Student: A phenylalanine sits partway along a helix of our target, an ArsR family transcriptional regulator, and a 67-residue minibinder is designed against that site.

The target is: MNKEDVSGLAGLFSGSIAKILDFLLIHKGFDYSKTEIAENSGVGYKTLFDNWDKLKRYGLVKETRTIGRATLYTINQNSPIVKALKKSQHEIMFYDAEIVAQEQVEKGIVLEIKREEVQV

The starting binder is: MKEETIKEYIKEHGPKTKAGKLMQKLIKALRGKVSEKDLDRMEKIFKKADPKGYKLAEKNLKRKEKQ

Folding the sequences together gives this model.
């Protein structure tokens, strides 16, 4: 995973909960086992396990179904806390994208100036 | 047409730039509830970051509509 391209909640907040929430928010509408959540969030399974009670305490996740012995979970889209987190994730990602776009404009201006200097 | 132009741009150019990669993730996060305001913000960002690529996407989409 390219750490320098991190945005969303994990771009602002240090820690594994932000990574877990980013994955679940981006993939709303799908459910996953805890193992899948850990793998796709880029956190260790022990770290996910240690933080799971907090996610449950604030009603951020919900159980959807059981397939064999695996329980599947998804983000709790009805939670006002989740709705606020989703809005924050979107705004952070927009903000980061604007910064990157501005950096590319500035790089383009510099390259054009260097070309003018060479040809004159 | 704005949403379709953004999709066409990302299809051809999204993975190649840092701004495109971030916007690709944002589009996934916005799935199912993309407002006109969000589309306007995305269009401004893409036009700023890669104006030539965005215009090409507009041109390519018009060609497909004529077929």
């Amino acid at each position: 995973m390219n750490k320098e391209d991190v945005s969303g909640l994990a771009g602002l907040f240090s820690g594994s909960i932000a990574k877990i929430l980013d994955f679940l928010l981006i993939h709303k509408g799908f459910d996953y086992s805890k193992t899948e959540i850990a793998e796709n969030s880029g956190v260790g399974y022990k770290t996910l396990f240690d933080n799971w009670d907090k996610l449950k305490r604030y009603g951020l996740v919900k159980e959807t179904r059981t397939i064999g012995r695996a329980t599947l979970y998804t983000i709790n889209q009805n939670s006002p806390i989740v709705k606020a987190l989703k809005k924050s994730q979107h705004e952070i990602m927009f903000y980061d994208a604007e910064i990157v776009a501005q950096e590319q404009v500035e790089k383009g201006i510099v390259l054009e100036i260097k070309r003018e200097e060479v040809q004159v | 047409m704005k949403e379709e132009t953004i999709k066409e741009y990302i299809k051809e150019h999204g993975p190649k730039t840092k701004a495109g990669k971030l916007m690709q993730k944002l589009i996934k996060a916005l799935r199912g509830k993309v407002s006109e305001k969000d589309l306007d913000r995305m269009e401004k960002i893409f036009k700023k970051a890669d104006p030539k690529g965005y215009k090409l996407a507009e041109k390519n989409l018009k060609r497909k509509e004529k077929q």

Tutor: That is the target's F94, and the binder faces it with its second and third helices. All the structures and binding effects we discuss are computed predictions, with no measurement behind them.

Student: Is the binder's R41Q, I45V variant worth pursuing?

Tutor: No, it is predicted to bind worse. R41 forms a salt bridge with the target's E91 and lies against F94, while I45 touches F94 and A97. Glutamine drops the charge and valine shortens the reach. Either could matter, but the variant has no reliable pose to inspect.

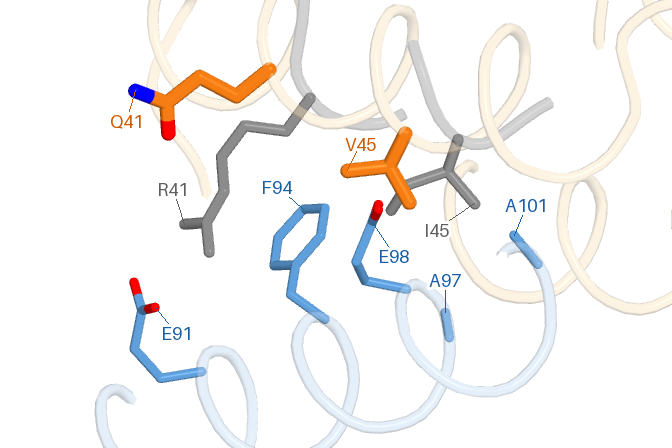
R41Q and I45V overlaid on the earlier pose near target E91, F94 and A97, with old side chains gray, new ones orange and target residues blue. Throughout, dashed lines are the polar contacts of just the one model drawn; the text follows the consensus of the predictions, so the two can differ.

Student: Would L22A with L26Y hurt the binder's grip?

Tutor: Yes, it is expected to weaken binding. On helix 2, L22 covers the target's D96, A97 and V100, and L26 covers H90, M93 and F94. The variant's placement is uncertain, but alanine may leave a gap and tyrosine may crowd its neighbours.

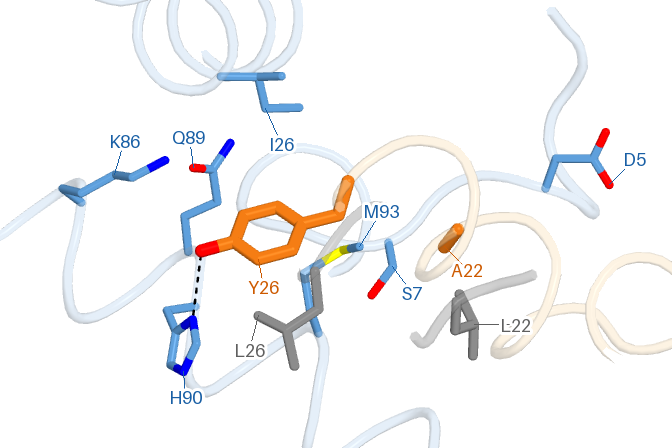
L22A and L26Y, with target residues including Q89, H90 and M93.

Student: What's the verdict on D38R with A49V?

Tutor: Unfavourable, with weaker predicted binding. On helix 3, D38 rests against the target's F94 and A49 against A101. One mutation reverses a charge and both add bulk, but without a trustworthy pose I can't blame either.

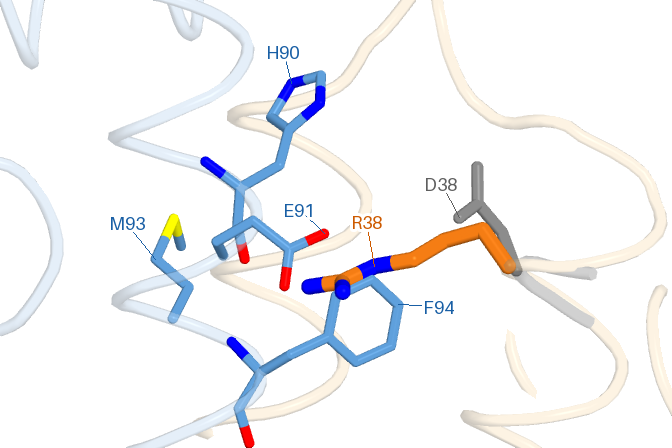
D38R overlaid on the earlier pose, near target H90, E91, M93 and F94.

Student: Is L30F worth pursuing?

Tutor: Not for binding, which is predicted to stay about the same. Phenylalanine touches the target's H90 and F94, just as leucine does. Elsewhere, gains such as a salt bridge from binder K18 to target E103 come with losses such as binder L26's contact with H90. We keep the starting design.

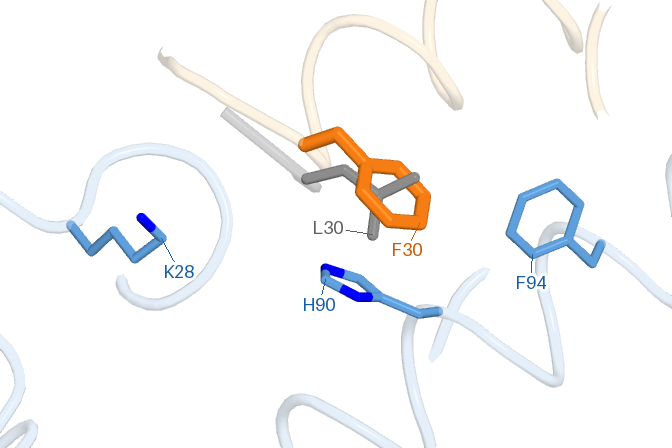
L30F beside target K28, H90 and F94.

Student: Would M23P with K48S weaken the grip?

Tutor: Yes, the prediction is weaker binding, with no clear docking position. M23 touches the target's A97, and K48 pairs with E98 and hydrogen-bonds to Q102. Proline may disrupt helix 2, and serine lacks lysine's charge and length.

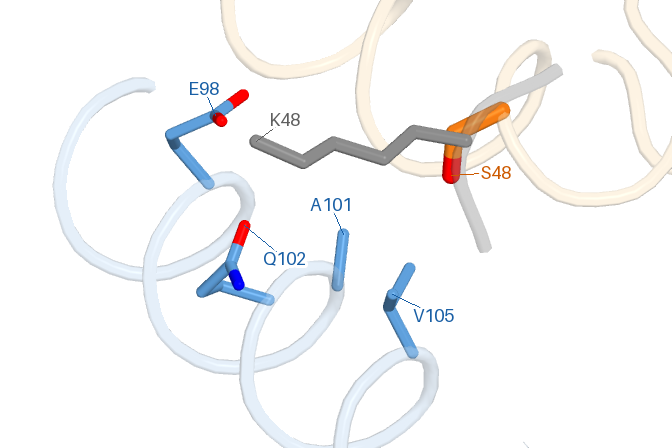
K48S overlaid on the earlier pose, near target E98, A101, Q102 and V105.

Student: How do L22D and L30M fare together?

Tutor: Unfavourably, as predicted binding falls. Methionine keeps a nonpolar chain where L30 meets the target's H90 and F94, whereas aspartate puts a negative charge where L22 meets D96. Repulsion is plausible, though the pose is unresolved and the mutations aren't separated.

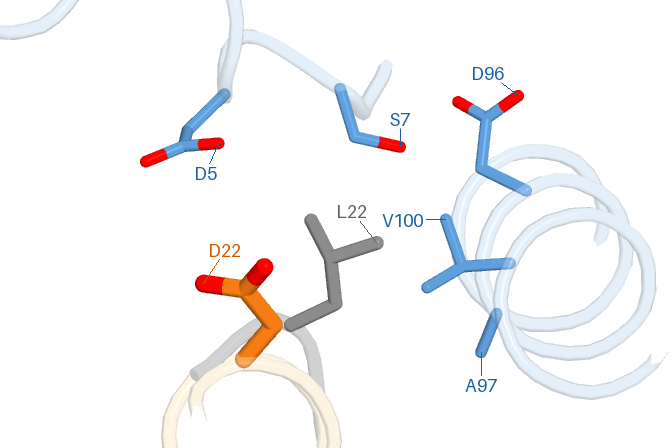
L22D overlaid on the earlier pose, near target D96, A97 and V100.

Student: Is M23E with D38A worth taking further?

Tutor: No, it is computed to bind worse. Glutamate brings charge to M23's nonpolar contact with the target's A97, and alanine trims the side chain lying against F94. Both could cost something, but no dependable pose emerges.

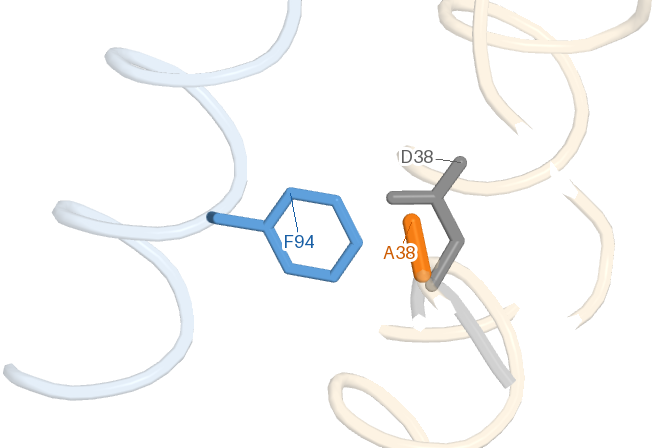
D38A overlaid on the earlier pose, beside target F94.

Student: Would I45M with A49Q hurt?

Tutor: Yes, binding is expected to weaken. I45 sits against the target's F94 and A97, and A49 against A101. Longer, flexible chains may fit poorly between closely packed helices, although the model can't place this variant with confidence.

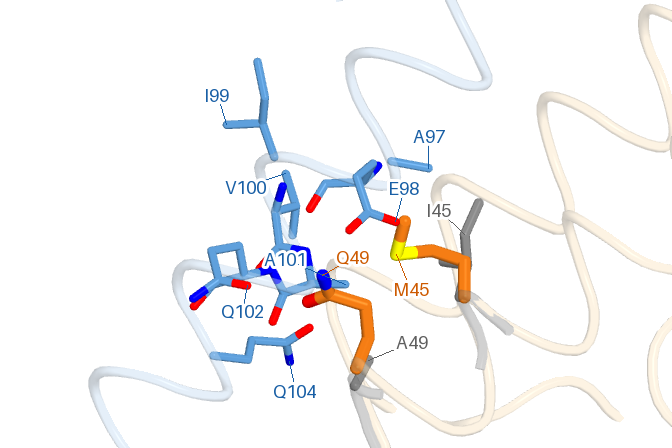
I45M and A49Q overlaid on the earlier pose, near target A97, E98 and A101.

Student: What's the verdict on A19L with L30M?

Tutor: Very favourable, with a large predicted gain. On helix 2, A19 only grazes the target's V100 and Q104, whereas leucine settles onto A97 and V100, apparently filling spare nonpolar space. M30 keeps the contacts with H90 and F94. The new packing points to L19, but this step doesn't isolate it. Both mutations enter the best design so far.

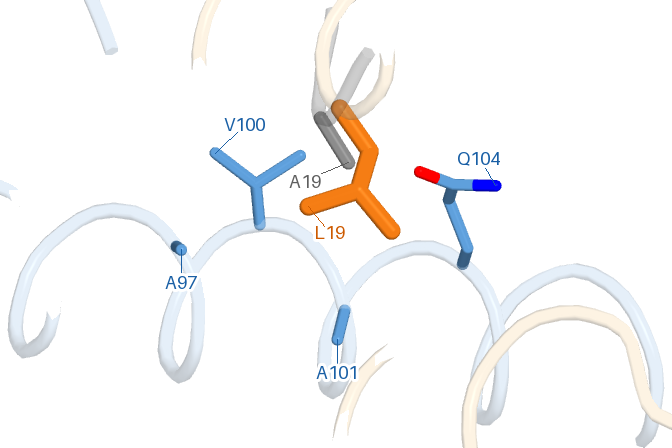
A19L beside target A97, V100, A101 and Q104.

Student: Is M42S worth adding to that?

Tutor: No, it is predicted to bind worse. From helix 3, methionine lies against the target's F94, which serine scarcely reaches. That suggests the ring benefits from nonpolar cover here.

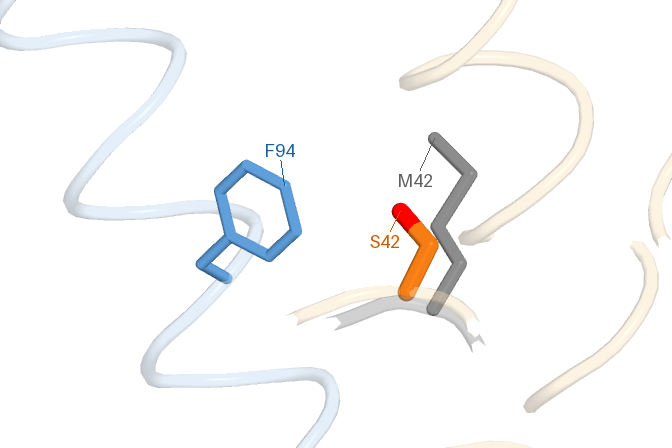
M42S beside target F94.

Student: Would L19A with M42I loosen the grip?

Tutor: Yes, the predicted loss is large. Back as alanine, residue 19 only brushes the target's A97, V100 and Q104, while I42 still contacts F94. Since M30 remains, this supports a role for L19, though isoleucine could share the blame.

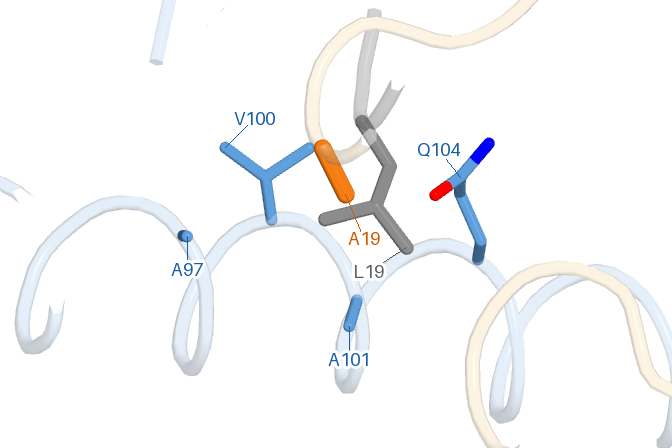
L19A beside target A97, V100, A101 and Q104.

Student: Where do K21R and I27L together leave us?

Tutor: Ahead, as modelled binding improves, so this becomes the best design so far. Neither helix 2 position touches the target consistently, before or after. Binder A29 and R31 gain backbone hydrogen bonds to target K28, while binder M23 loses contact with A97. The effect may be indirect, and the contacts don't settle its cause.

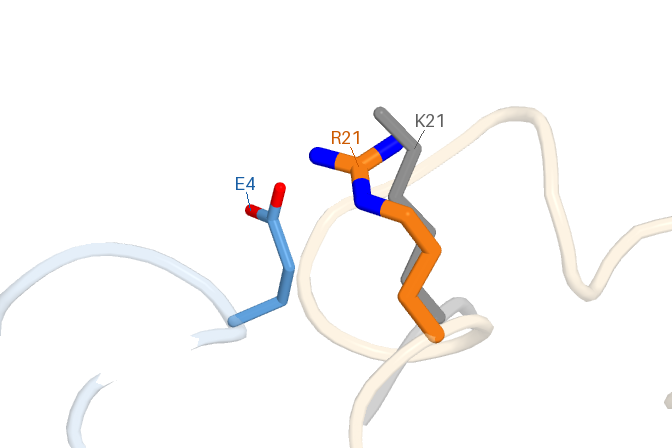
K21R, with target E4 shown.

Student: Is R21L with A49I worth pursuing?

Tutor: No, it is predicted to bind far worse. Residue 21 has no lasting contact either way. Residue 49 leaves the target's A101 for Q104 and V105, while binder L19 loses V100 and A101, and I45 loses A97. The bulkier isoleucine may wedge the helices apart, though losing arginine could also contribute.

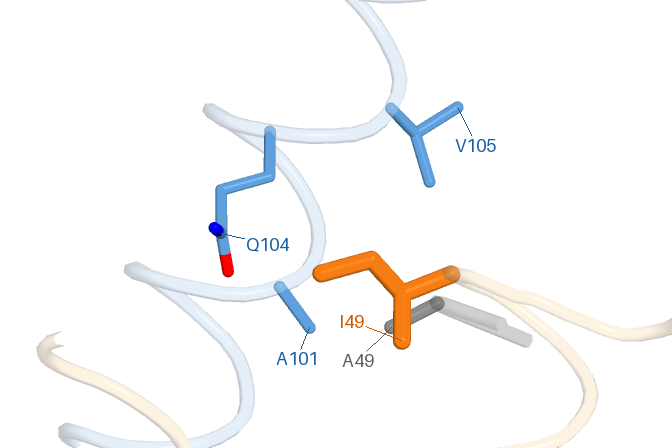
A49I beside target A101, Q104 and V105.

Student: Would L19Y with L26W hurt the grip?

Tutor: Yes, predicted binding drops sharply, and no convincing pose remains. L19 now covers the target's A97, V100 and A101, and binder L26 covers H90, M93 and F94. One or both aromatic rings may be too big for spaces that suit leucine.

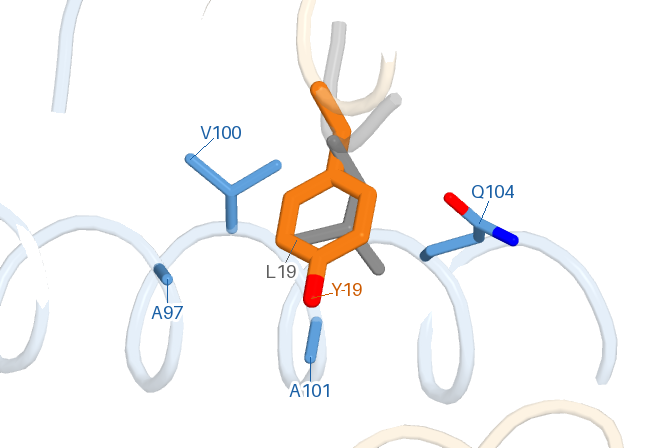
L19Y overlaid on the earlier pose, near target A97, V100, A101 and Q104.

Student: What's the verdict on E8Q with R21K?

Tutor: Unfavourable, with weaker binding expected. Residue 8, on helix 1, has no regular target contact in either form. Nor does R21, and lysine merely grazes the target's M1. These contacts don't explain the loss.

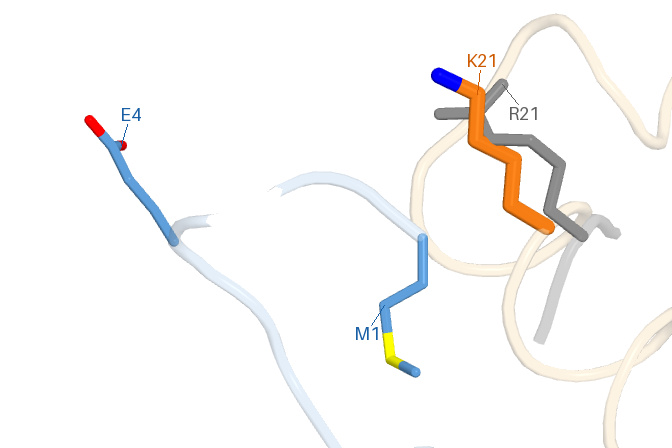
R21K, with target M1 and E4 shown.

Student: Is K33E worth a place?

Tutor: Yes, it is predicted to bind better. In the loop between helices 2 and 3, lysine makes no stable target contact. Glutamate forms salt bridges with the target's K28 and K86, so matching this positive patch probably explains the gain, even though binder R31 now sits near the like-charged K28. E33 joins the best design so far.

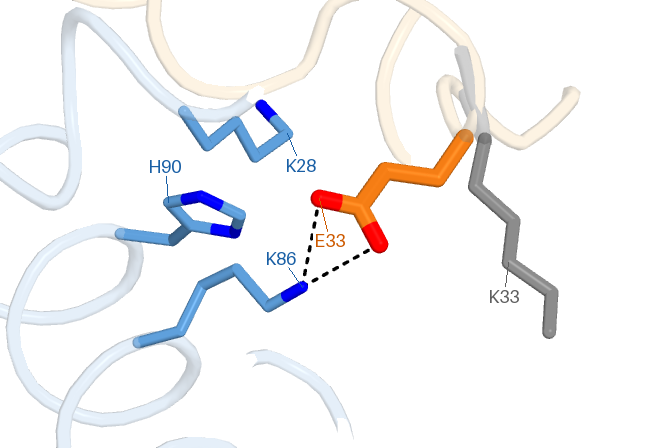
K33E beside target K28, K86 and H90.

Student: Would D38Y with M42P hurt binding?

Tutor: Yes, badly, according to the prediction. Both original residues lie against the target's F94. Proline removes methionine's reach and may kink helix 3, while tyrosine adds bulk. With the pose uncertain, those remain inferences.

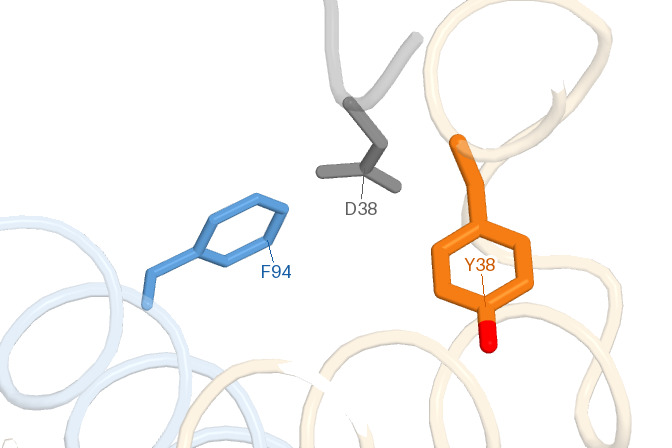
D38Y overlaid on the earlier pose, beside target F94.

Student: And the verdict on the binder's L26I?

Tutor: Unfavourable, since computed binding weakens. Isoleucine keeps the target's M93 and F94 but loses H90. It is the same size as leucine but branches nearer the backbone, so shape seems to matter here.

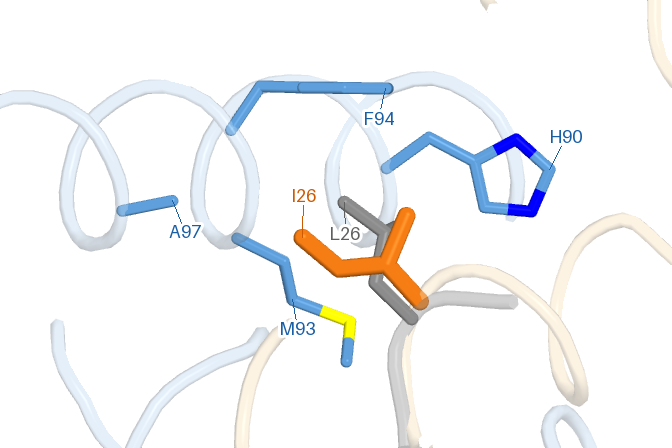
L26I beside target H90, M93, F94 and A97.

Student: Which design is best overall?

Tutor: The one carrying A19L, K21R, I27L, L30M and K33E. It is predicted to bind far better than the start, with a confidently modelled interface.

Its sequence is: MKEETIKEYIKEHGPKTKLGRLMQKLLKAMRGEVSEKDLDRMEKIFKKADPKGYKLAEKNLKRKEKQ

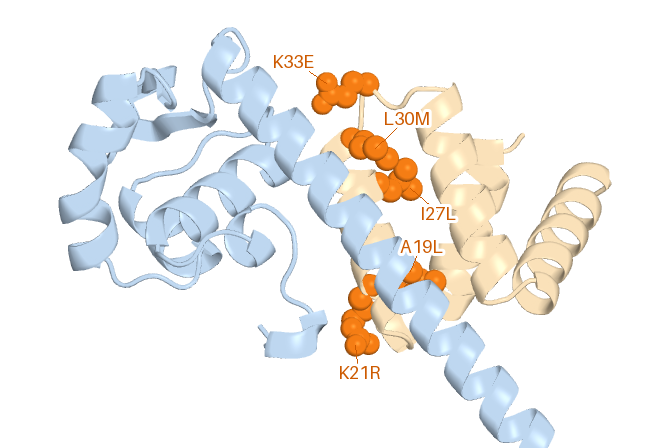
The final complex, with the target pale blue, the binder pale orange and side chains that differ from the start as orange spheres.

Student: So what does this target want from a binder?

Tutor: The predictions favor close nonpolar packing along its helix from H90 to A101. Binder L26, M30 and M42 surround F94, with D38 and R41 alongside, while L19, L22 and I45 cover the area around A97. Leucine suits 19, 22 and 26, position 30 accepts several large nonpolar chains, and 49 appears best left small opposite A101.

Around that core, they favor complementary charges: binder E33 against target K28 and K86, R41 against E91, and K48 against E98. R21 also pairs with the target's D5 in the final model, though its own contribution is unclear.

They argue against trimming L19 or M42, or swapping leucine for isoleucine at 26. Prolines in the helices, acids at 22 or 23, large rings at 19 or 26, and bulk at 49 also look best avoided, although that evidence comes from paired mutations.